Substitutions in an antibody Fv against a haloarchaeal zinc finger protein

The antibody covered a mostly helical surface on the small CPxCG-related zinc finger protein from Halobacteria. One stretch of that surface ran from mainly small side chains into charged ones, and another offered arginines, glutamines and a phenylalanine. The structures and every verdict on binding here came from computation, not from measurement.

Target sequence: MACSACSEPTIAFLIPEEYREYAPVDTPAATLCTRCLTVDPEPDAVLEDPDFSRVSDAVPTSTHAAVPLALALDLASSLATNRAAIEDLLEAVERAGTDPLLAMDRLLADPEIDPQIDLERRRHQLEQFLY

Starting design: VH: QVQLTESGPGLVAPSQSLSITCTVSGFSLTDYDVHWVRQPPGKGLEWLVVIGFAGSPDYNSALKSRLSISKDNSKSQVFLKMNSLQTDDTAMYYCARLMLEYYWGQGTTLTVSS VL: DIELTQSPATLSVTPGDSVSLSCRASQSIRNYLHWYQQKSHESPRLLIKYATTLDSGIPSRFSGSGSGTDFTLSINSVETEDFGMYFCQQSLSVPWTFGGGTKLEIK

In silico complex, binder last:
């Protein structure tokens, strides 16, 4: 499956019911781009277990952390209107045992990751007004 | 110094289209969202739309069929279009940065009248 | 859409009085509530963000309280420059919405 933004490979994952309101389209599944981290809807996916290590070693292996992290990074494209959703998702990442700011720092250090947004600036802005 | 400045036509006939421009300085449109808010004379404020720093818009659903927003990052300009204007679209139109430190433009008046 | 109801519509006070303005949300907005002041022919001015955080440069006589659905803006010892309109605004969900306002006027 190819990313809509950069055409690189993607991985598919189910969106747990508690996080469906945070997806930009109401679908049961989504894809995460292995290079630019774009999240796209996946309306027809019958999914195998996702392997987030195909994206980066910086992404948590647990879906309990990886899914809310992926959704939060996608919503970070508009921080002002998505702040409440991002806070909820990052809290879920933290409850699952992952430091989301540290995960972002590790993603920034991964040469295979080339986000569509300026992740370094977004990470700084998130730190400034969430923490 | 952060500044937002709106410019628009002032007076427009019913059924025509509005086009107003927000010019920003002191920050980059690749770093901050820009919102549009209007205020009819003597009335409250109505949020219209945001354009995210990455370019994605989010519209007030009540007005979505008539609104479009775009920007030119290199010119530091945000563009708002509204179609099918009616007299109740008469208002002060503001652009604003509503993140971290909040900044509002001075507004531009639109009057929709025959 | 989340409706914000402000009361009272008008407060008439003498400088030196202390006042409280109410904003009630139609559903919980947690702490995603902001307070603005607007004087005639001016742009809105942010006073309080996220229910309780005083914006930079705003006098300490202003304070905010509340969470969920009931919020209060308090002004200790009103000064003459405080007269004008006050609006609450929520940022929990799109569309962002504003209250109808409270006019603070000299008695």
């Amino acid at each position: 499956m190819a990313c809509s933004a950069c055409s690189e490979p993607t991985i598919a994952f189910l969106i747990p019911e508690e996080y469906r309101e945070y997806a930009p389209v109401d679908t049961p599944a989504a894809t995460l781009c292995t290079r630019c981290l774009t999240v796209d809807p996946e309306p027809d996916a019958v999914l195998e277990d996702p392997d987030f290590s195909r994206v980066s070693d910086a992404v948590p292996t647990s879906t309990h952390a990886a899914v809310p992290l992926a959704l939060a990074l996608d919503l970070a494209s508009s921080l002002a209107t998505n702040r409440a959703a991002i806070e909820d998702l990052l809290e879920a990442v933290e409850r699952a045992g992952t430091d989301p700011l540290l995960a972002m720092d590790r993603l920034l250090a991964d040469p295979e990751i080339d986000p569509q947004i300026d992740l370094e600036r977004r990470r700084h802005q998130l730190e400034q007004f969430l923490y | 110094q952060v500044q937002l400045t709106e410019s628009g036509p002032g007076l427009v006939a019913p059924s025509q289209s509005l086009s107003i421009t927000c010019t920003v300085s002191g920050f980059s449109l690749t770093d901050y969202d820009v919102h549009w808010v209007r205020q009819p004379p003597g009335k409250g404020l109505e949020w219209l739309v945001v354009i995210g720093f990455a370019g994605s818009p989010d519209y007030n659903s009540a007005l979505k069929s008539r609104l479009s927003i775009s920007k030119d990052n290199s010119k530091s300009q945000v563009f708002l279009k509204m179609n099918s204007l009616q007299t109740d679209d008469t208002a002060m139109y503001y652009c604003a940065r509503l993140m971290l430190e909040y900044y509002w433009g001075q507004g531009t008046t639109l009057t929709v009248s025959s | 859409d989340i409706e914000l109801t402000q009361s009272p519509a008008t407060l008439s006070v003498t400088p030196g009085d202390s006042v409280s303005l109410s904003c009630r949300a139609s559903q919980s907005i947690r702490n995603y509530l902001h307070w603005y002041q607007q004087k005639s022919h001016e742009s809105p001015r942010l006073l309080i963000k996220y229910a309780t955080t005083l914006d930079s440069g705003i006098p300490s006589r202003f304070s905010g309280s509340g969470s969920g659905t009931d919020f209060t803006l308090s002004i200790n010892s009103v000064e003459t420059e405080d007269f004008g309109m006050y609006f609450c605004q929520q940022s929990l969900s799109v569309p962002w919405t504003f209250g109808g306002g409270t006019k603070l006027e000299i008695k």

Numbering is sequential along each chain, not by an antibody scheme. Antibody residues are marked VH or VL, and unmarked residues belong to the target.

The first mutant, VH Phe53Leu in CDR-H2, had stronger predicted binding than the starting design. The phenylalanine had rested against the target's Ala76, Ser77, Ile117 and Arg122. Leucine kept the contacts with Ile117 and Arg122 and made a backbone-to-backbone hydrogen bond with Ser77. Nearby, VH Asp33 traded hydrogen bonds to Ser78 and Ala80 for a salt bridge with Arg122, suggesting that the loops had resettled. The substitution was carried forward.

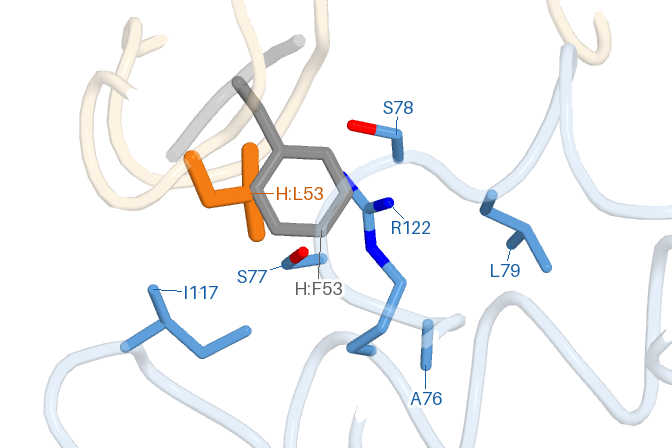
VH Phe53Leu near Ser77, Ile117 and Arg122, with the old side chain gray, the new one orange and target residues blue. Throughout, dashed lines are the polar contacts of just the one model drawn; some don't hold up in repeat predictions, and the text doesn't count them.

Combining VH Tyr32Phe with VH Ala54Ser left predicted binding about level with the best design so far, and neither was kept. Either ring only grazed Arg122 and Gln125, while the new serine brushed Ser77 and Ile117. Hydroxyl groups seemed to matter little at such marginal contacts.

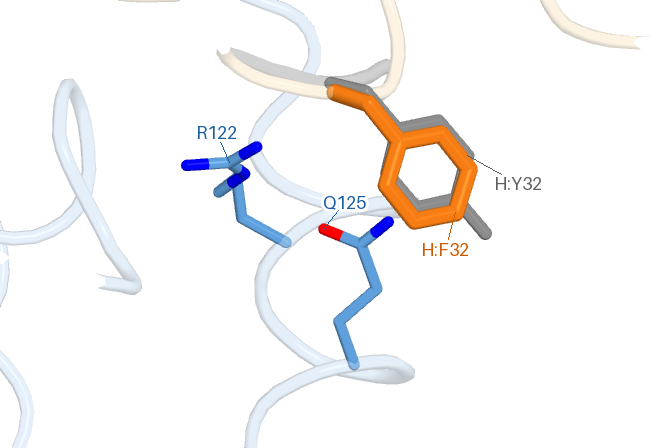
VH Tyr32Phe beside the target's Arg122 and Gln125.

VL Tyr32Val, in CDR-L1, was expected to hurt binding and was dropped. Tyrosine had lain against Arg83 and Ala84 and hydrogen-bonded to Glu87, whereas the short valine reached only Arg83. Contacts also shifted across the interface, where VH Asp33 lost its hold on Ser78 and the Leu79 backbone.

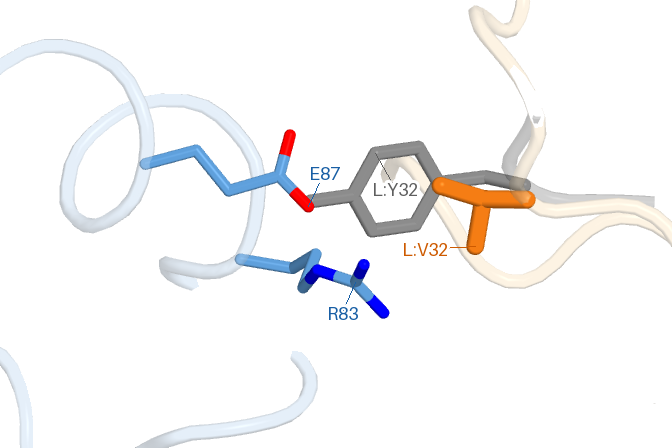
VL Tyr32Val near Arg83 and Glu87, with the old binder laid onto the new pose.

With VH Val50Ser and VH Gly52Leu together, the antibody was far less likely to bind, by the model. The valine had touched Thr81, and the glycine had sat just within reach of Ser77 and Ser78. The mutant could not be placed reliably on the target and was discarded. Crowding by leucine or loss of the valine contact could have been responsible, but the two were not separated.

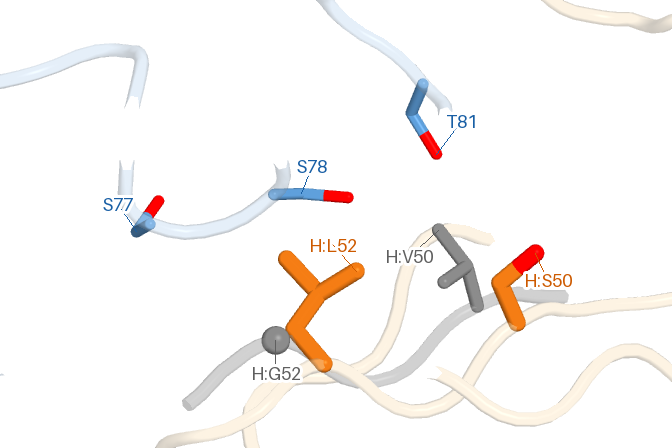
VH Val50Ser and VH Gly52Leu near Ser77, Ser78 and Thr81.

Predicted binding was weaker with VL Tyr50Leu in CDR-L2, so tyrosine stayed. It had hydrogen-bonded to Arg83 and leaned on both Arg83 and Phe129. Leucine, lacking the ring and hydroxyl, kept only the packing against Arg83, and VH Asp33 lost its bond to the Leu79 backbone.

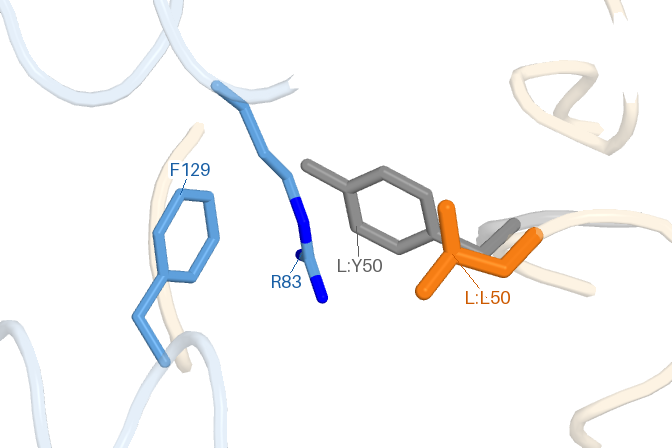
VL Tyr50Leu beside Arg83 and Phe129.

The pairing of VH Gly52Ser and VL Tyr50Ile was expected to help, and it became the best design so far. Serine nestled against Ser78 and hydrogen-bonded to the Ser77 backbone, where glycine had made little contact. VH Asp33 regained its bonds to Ser78 and Ala80, and the salt bridge with Arg122 passed from it to VH Asp31. Isoleucine, like leucine before it, retained only packing against Arg83. The contacts point toward the serine as the source of the gain, but neither substitution was tried alone.

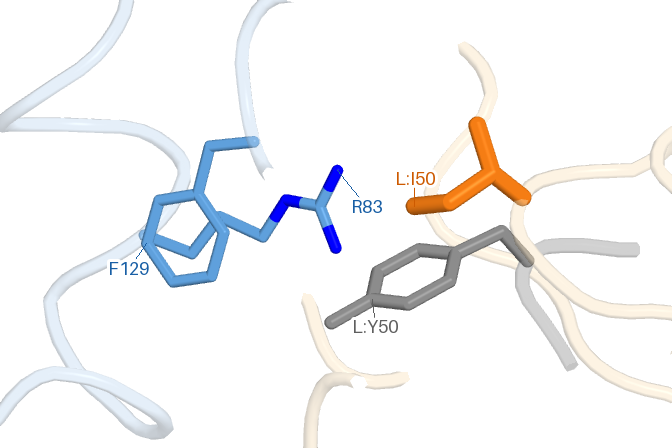
VL Tyr50Ile beside Arg83 and Phe129.

VL Arg30Lys made predicted binding far weaker and was rejected. Arginine had formed a salt bridge with Asp88, and lysine paired with both Glu87 and Asp88, so the local contacts did not explain the drop. Farther away, VH Asp31 lost its bonds to Arg122, and VH Asp33 its hydrogen bond to Ser78. Even a substitution that preserved charge may have shifted how the whole antibody sat.

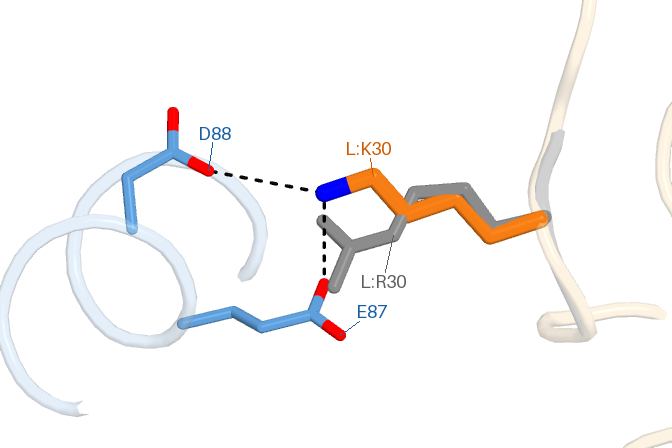
VL Arg30Lys near Glu87 and Asp88, with the old binder laid onto the new pose.

VL Val94Ser, in CDR-L3, was expected neither to help nor to hurt, and it was not adopted. Valine had touched Thr81, while serine found no lasting partner, and VH Ser52 lost its bond to the Ser77 backbone. The valine contact appeared dispensable.

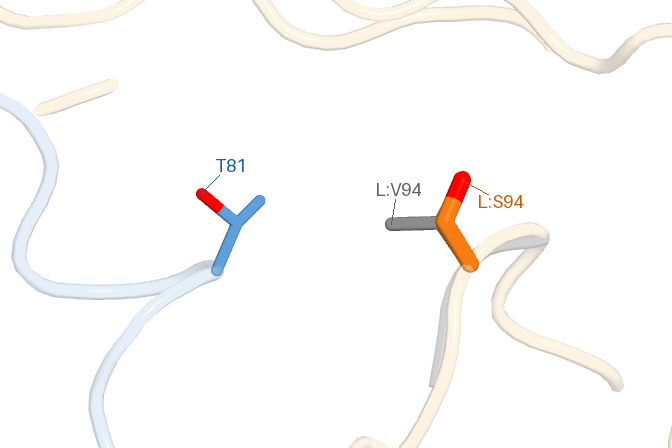
VL Val94Ser beside Thr81.

By the model, the VL Ile50Asn mutant was less likely to bind, and isoleucine remained. Asparagine replaced packing against Arg83 with a hydrogen bond to it. Arginine has a hydrocarbon stem as well as a charged tip, and a bond that competes with water may not have repaid the lost packing.

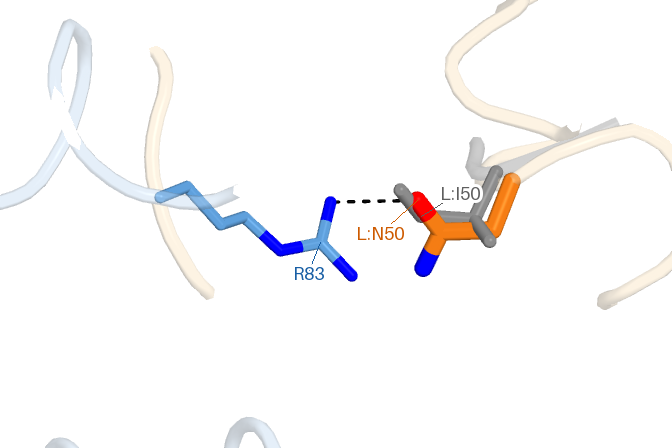
VL Ile50Asn beside Arg83.

VH Asp33Glu, in CDR-H1, strengthened predicted binding and was carried forward. Like aspartate, glutamate touched Ser78 and hydrogen-bonded to the backbone of Leu79 and Ala80. It gave up the hydrogen bond to Ser78 but, one carbon longer, took over the Arg122 salt bridge from VH Asp31. That residue no longer lay close to the like-charged Asp118, and VH Ser52 and VH Ala54 made new hydrogen bonds to Ser77. The extra reach probably let one carboxylate engage both stretches of the target.

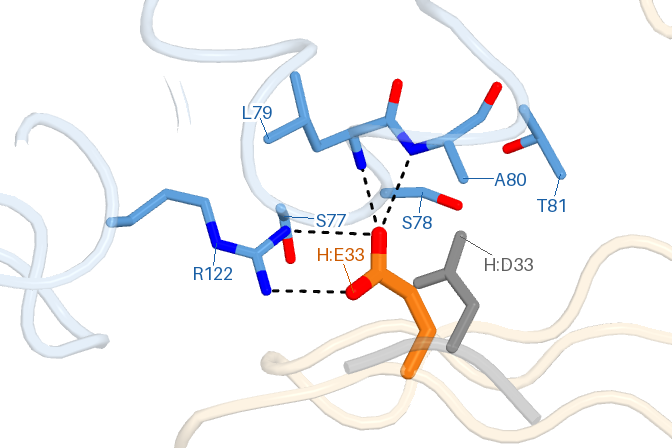
VH Asp33Glu among Ser78, Leu79, Ala80 and Arg122.

Predicted binding was essentially unchanged by VL Tyr32Leu, which was not kept. Leucine held on to Arg83 and lost Ala84 and Glu87, while VL Arg30 picked up the Ala84 contact. The tyrosine's hydrogen bond thus looked unnecessary. Leucine's length may have suited the site better than valine's, although the two were tested in different designs.

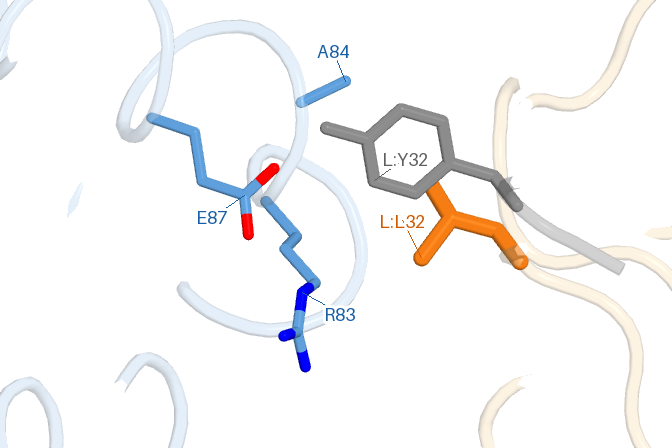
VL Tyr32Leu near Arg83, Ala84 and Glu87.

VH Leu53Gln was expected to hurt a great deal and was discarded. Glutamine preserved the backbone bond with Ser77 and the contact with Arg122, but left Ile117. The salt bridge from VH Glu33 to Arg122 and the hydrogen bond from VH Ser52 to Ser77 also disappeared. A polar amide was probably a poor match for this partly nonpolar spot.

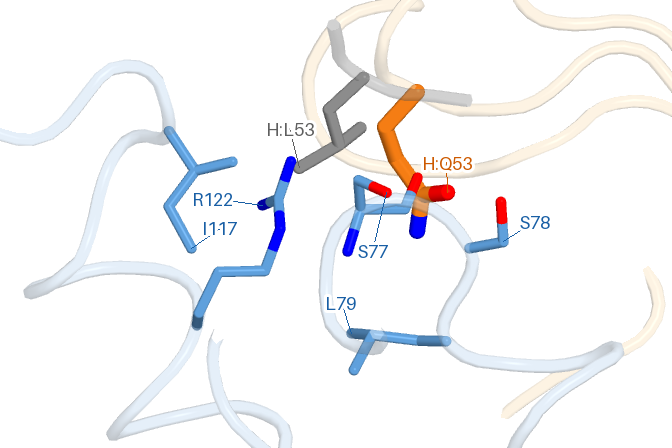
VH Leu53Gln near Ser77, Ile117 and Arg122.

The reversion VH Leu53Phe was about as likely to bind, by the model, as the best design so far, so leucine stayed. The ring spread over Ser77, Ser78, Leu79 and Arg122. As with glutamine, the Ile117 contact and the VH Glu33 salt bridge were lost, so broad nonpolar packing may have compensated. Leucine's earlier advantage apparently depended on the residues around it.

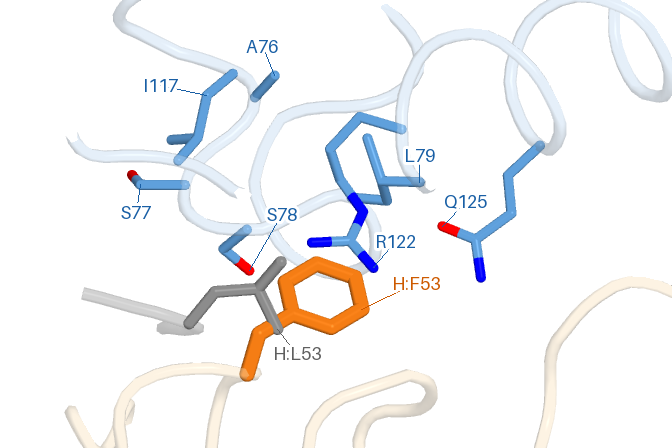
VH Leu53Phe among Ser77, Ser78, Leu79, Ile117 and Arg122.

Together, VH Asp31Leu and VH Tyr32Phe made little difference to predicted binding and were set aside. Leucine lost the salt bridge with Arg121 but still lay against it, and the backbone hydrogen bonds to Arg122 and Gln125 survived. The neighboring ring remained peripheral. The charge of VH Asp31 therefore seemed replaceable in this design.

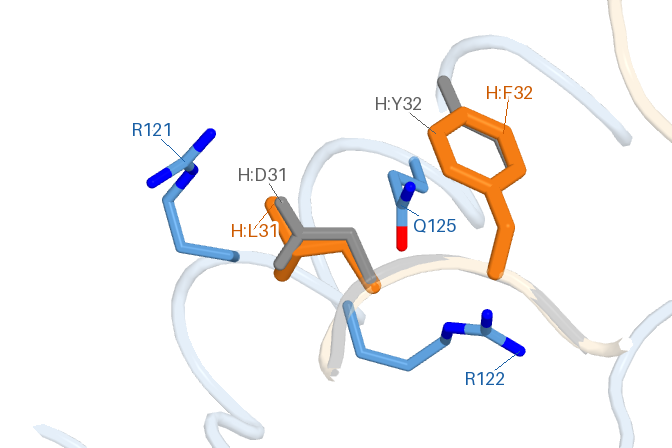
VH Asp31Leu and VH Tyr32Phe near Arg121, Arg122 and Gln125.

VH Leu100Phe, in CDR-H3, gave weaker predicted binding and was dropped. Both side chains rested on Gln125, Gln128 and Phe129, so the contacts offered no explanation.

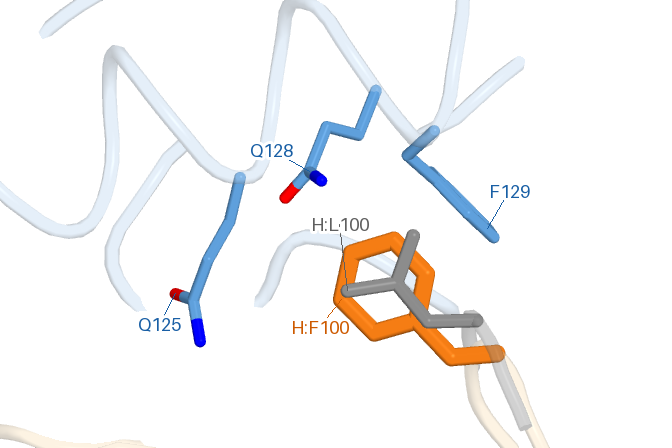
VH Leu100Phe beside Gln125, Gln128 and Phe129.

The model rated VH Leu53Ser less likely to bind, and leucine was retained. Serine hydrogen-bonded to Arg122 and the Ser77 backbone but gave up the packing against Ile117 and Arg122, and VH Glu33 lost its salt bridge. Added polar contacts seemed unable to stand in for a nonpolar side chain here.

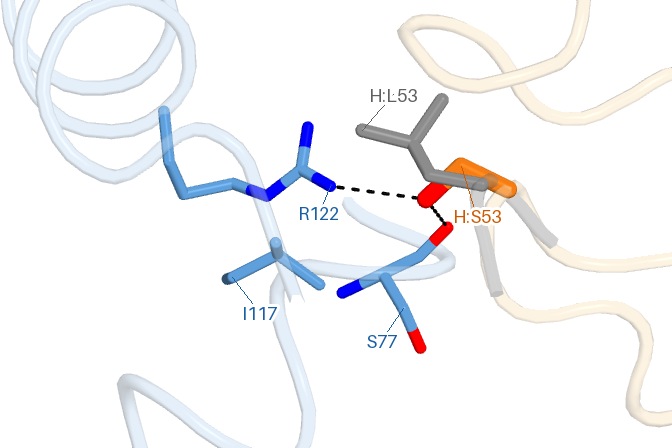
VH Leu53Ser near Ser77, Ile117 and Arg122.

When VH Leu53Phe was joined with VL Val94Ser, predicted binding stayed about the same, and neither was adopted. Phenylalanine again covered Ser77, Ser78, Leu79 and Arg122, and serine again let go of Thr81. The pair behaved much as each substitution had alone.

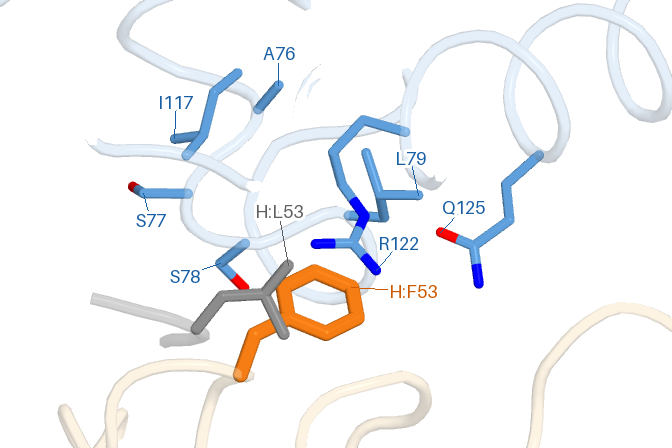
VH Leu53Phe with the target's Ser77, Ser78, Leu79 and Arg122.

The best design overall carried VH Asp33Glu, VH Gly52Ser, VH Phe53Leu and VL Tyr50Ile. Its predicted binding was far stronger than that of the starting design, and its interface was modelled with confidence.

Final design: VH: QVQLTESGPGLVAPSQSLSITCTVSGFSLTDYEVHWVRQPPGKGLEWLVVISLAGSPDYNSALKSRLSISKDNSKSQVFLKMNSLQTDDTAMYYCARLMLEYYWGQGTTLTVSS VL: DIELTQSPATLSVTPGDSVSLSCRASQSIRNYLHWYQQKSHESPRLLIKIATTLDSGIPSRFSGSGSGTDFTLSINSVETEDFGMYFCQQSLSVPWTFGGGTKLEIK

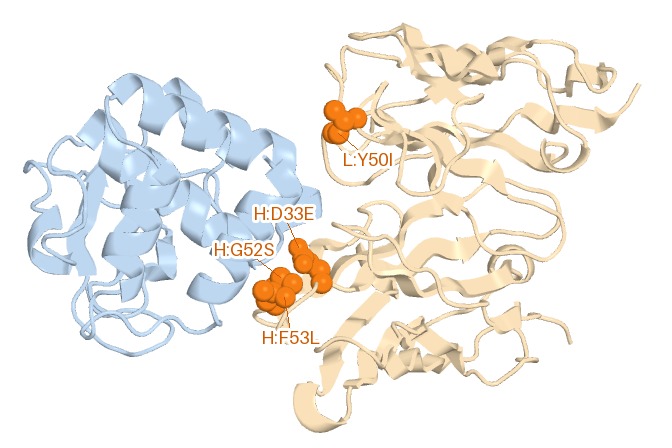
The final complex, with the target pale blue, the binder pale orange and side chains that differ from the start as orange spheres.

Against this target, the predictions favored a binder that gripped the segment from Ser77 to Ala80 together with Arg122. That called for a long acidic side chain at VH 33, a small serine at VH 52 (introduced alongside VL Ile50), and leucine or phenylalanine at VH 53. Around Arg83 and Asp88, they favored isoleucine over asparagine at VL 50, tyrosine or leucine at VL 32, and arginine at VL 30. Leucine at VH 100 covered Gln125, Gln128 and Phe129. VH Met99 on Leu79 and Phe129, and VL Trp96 on Ala80 and Thr81, supplied further packing but were never varied, while VH 31, VH 32 and VL 94 tolerated the changes tried.

The predictions argued most strongly against glutamine at VH 53, lysine at VL 30, and leucine at VH 52 combined with serine at VH 50. They also disfavored serine at VH 53, phenylalanine at VH 100, valine at VL 32, and leucine in place of tyrosine at VL 50.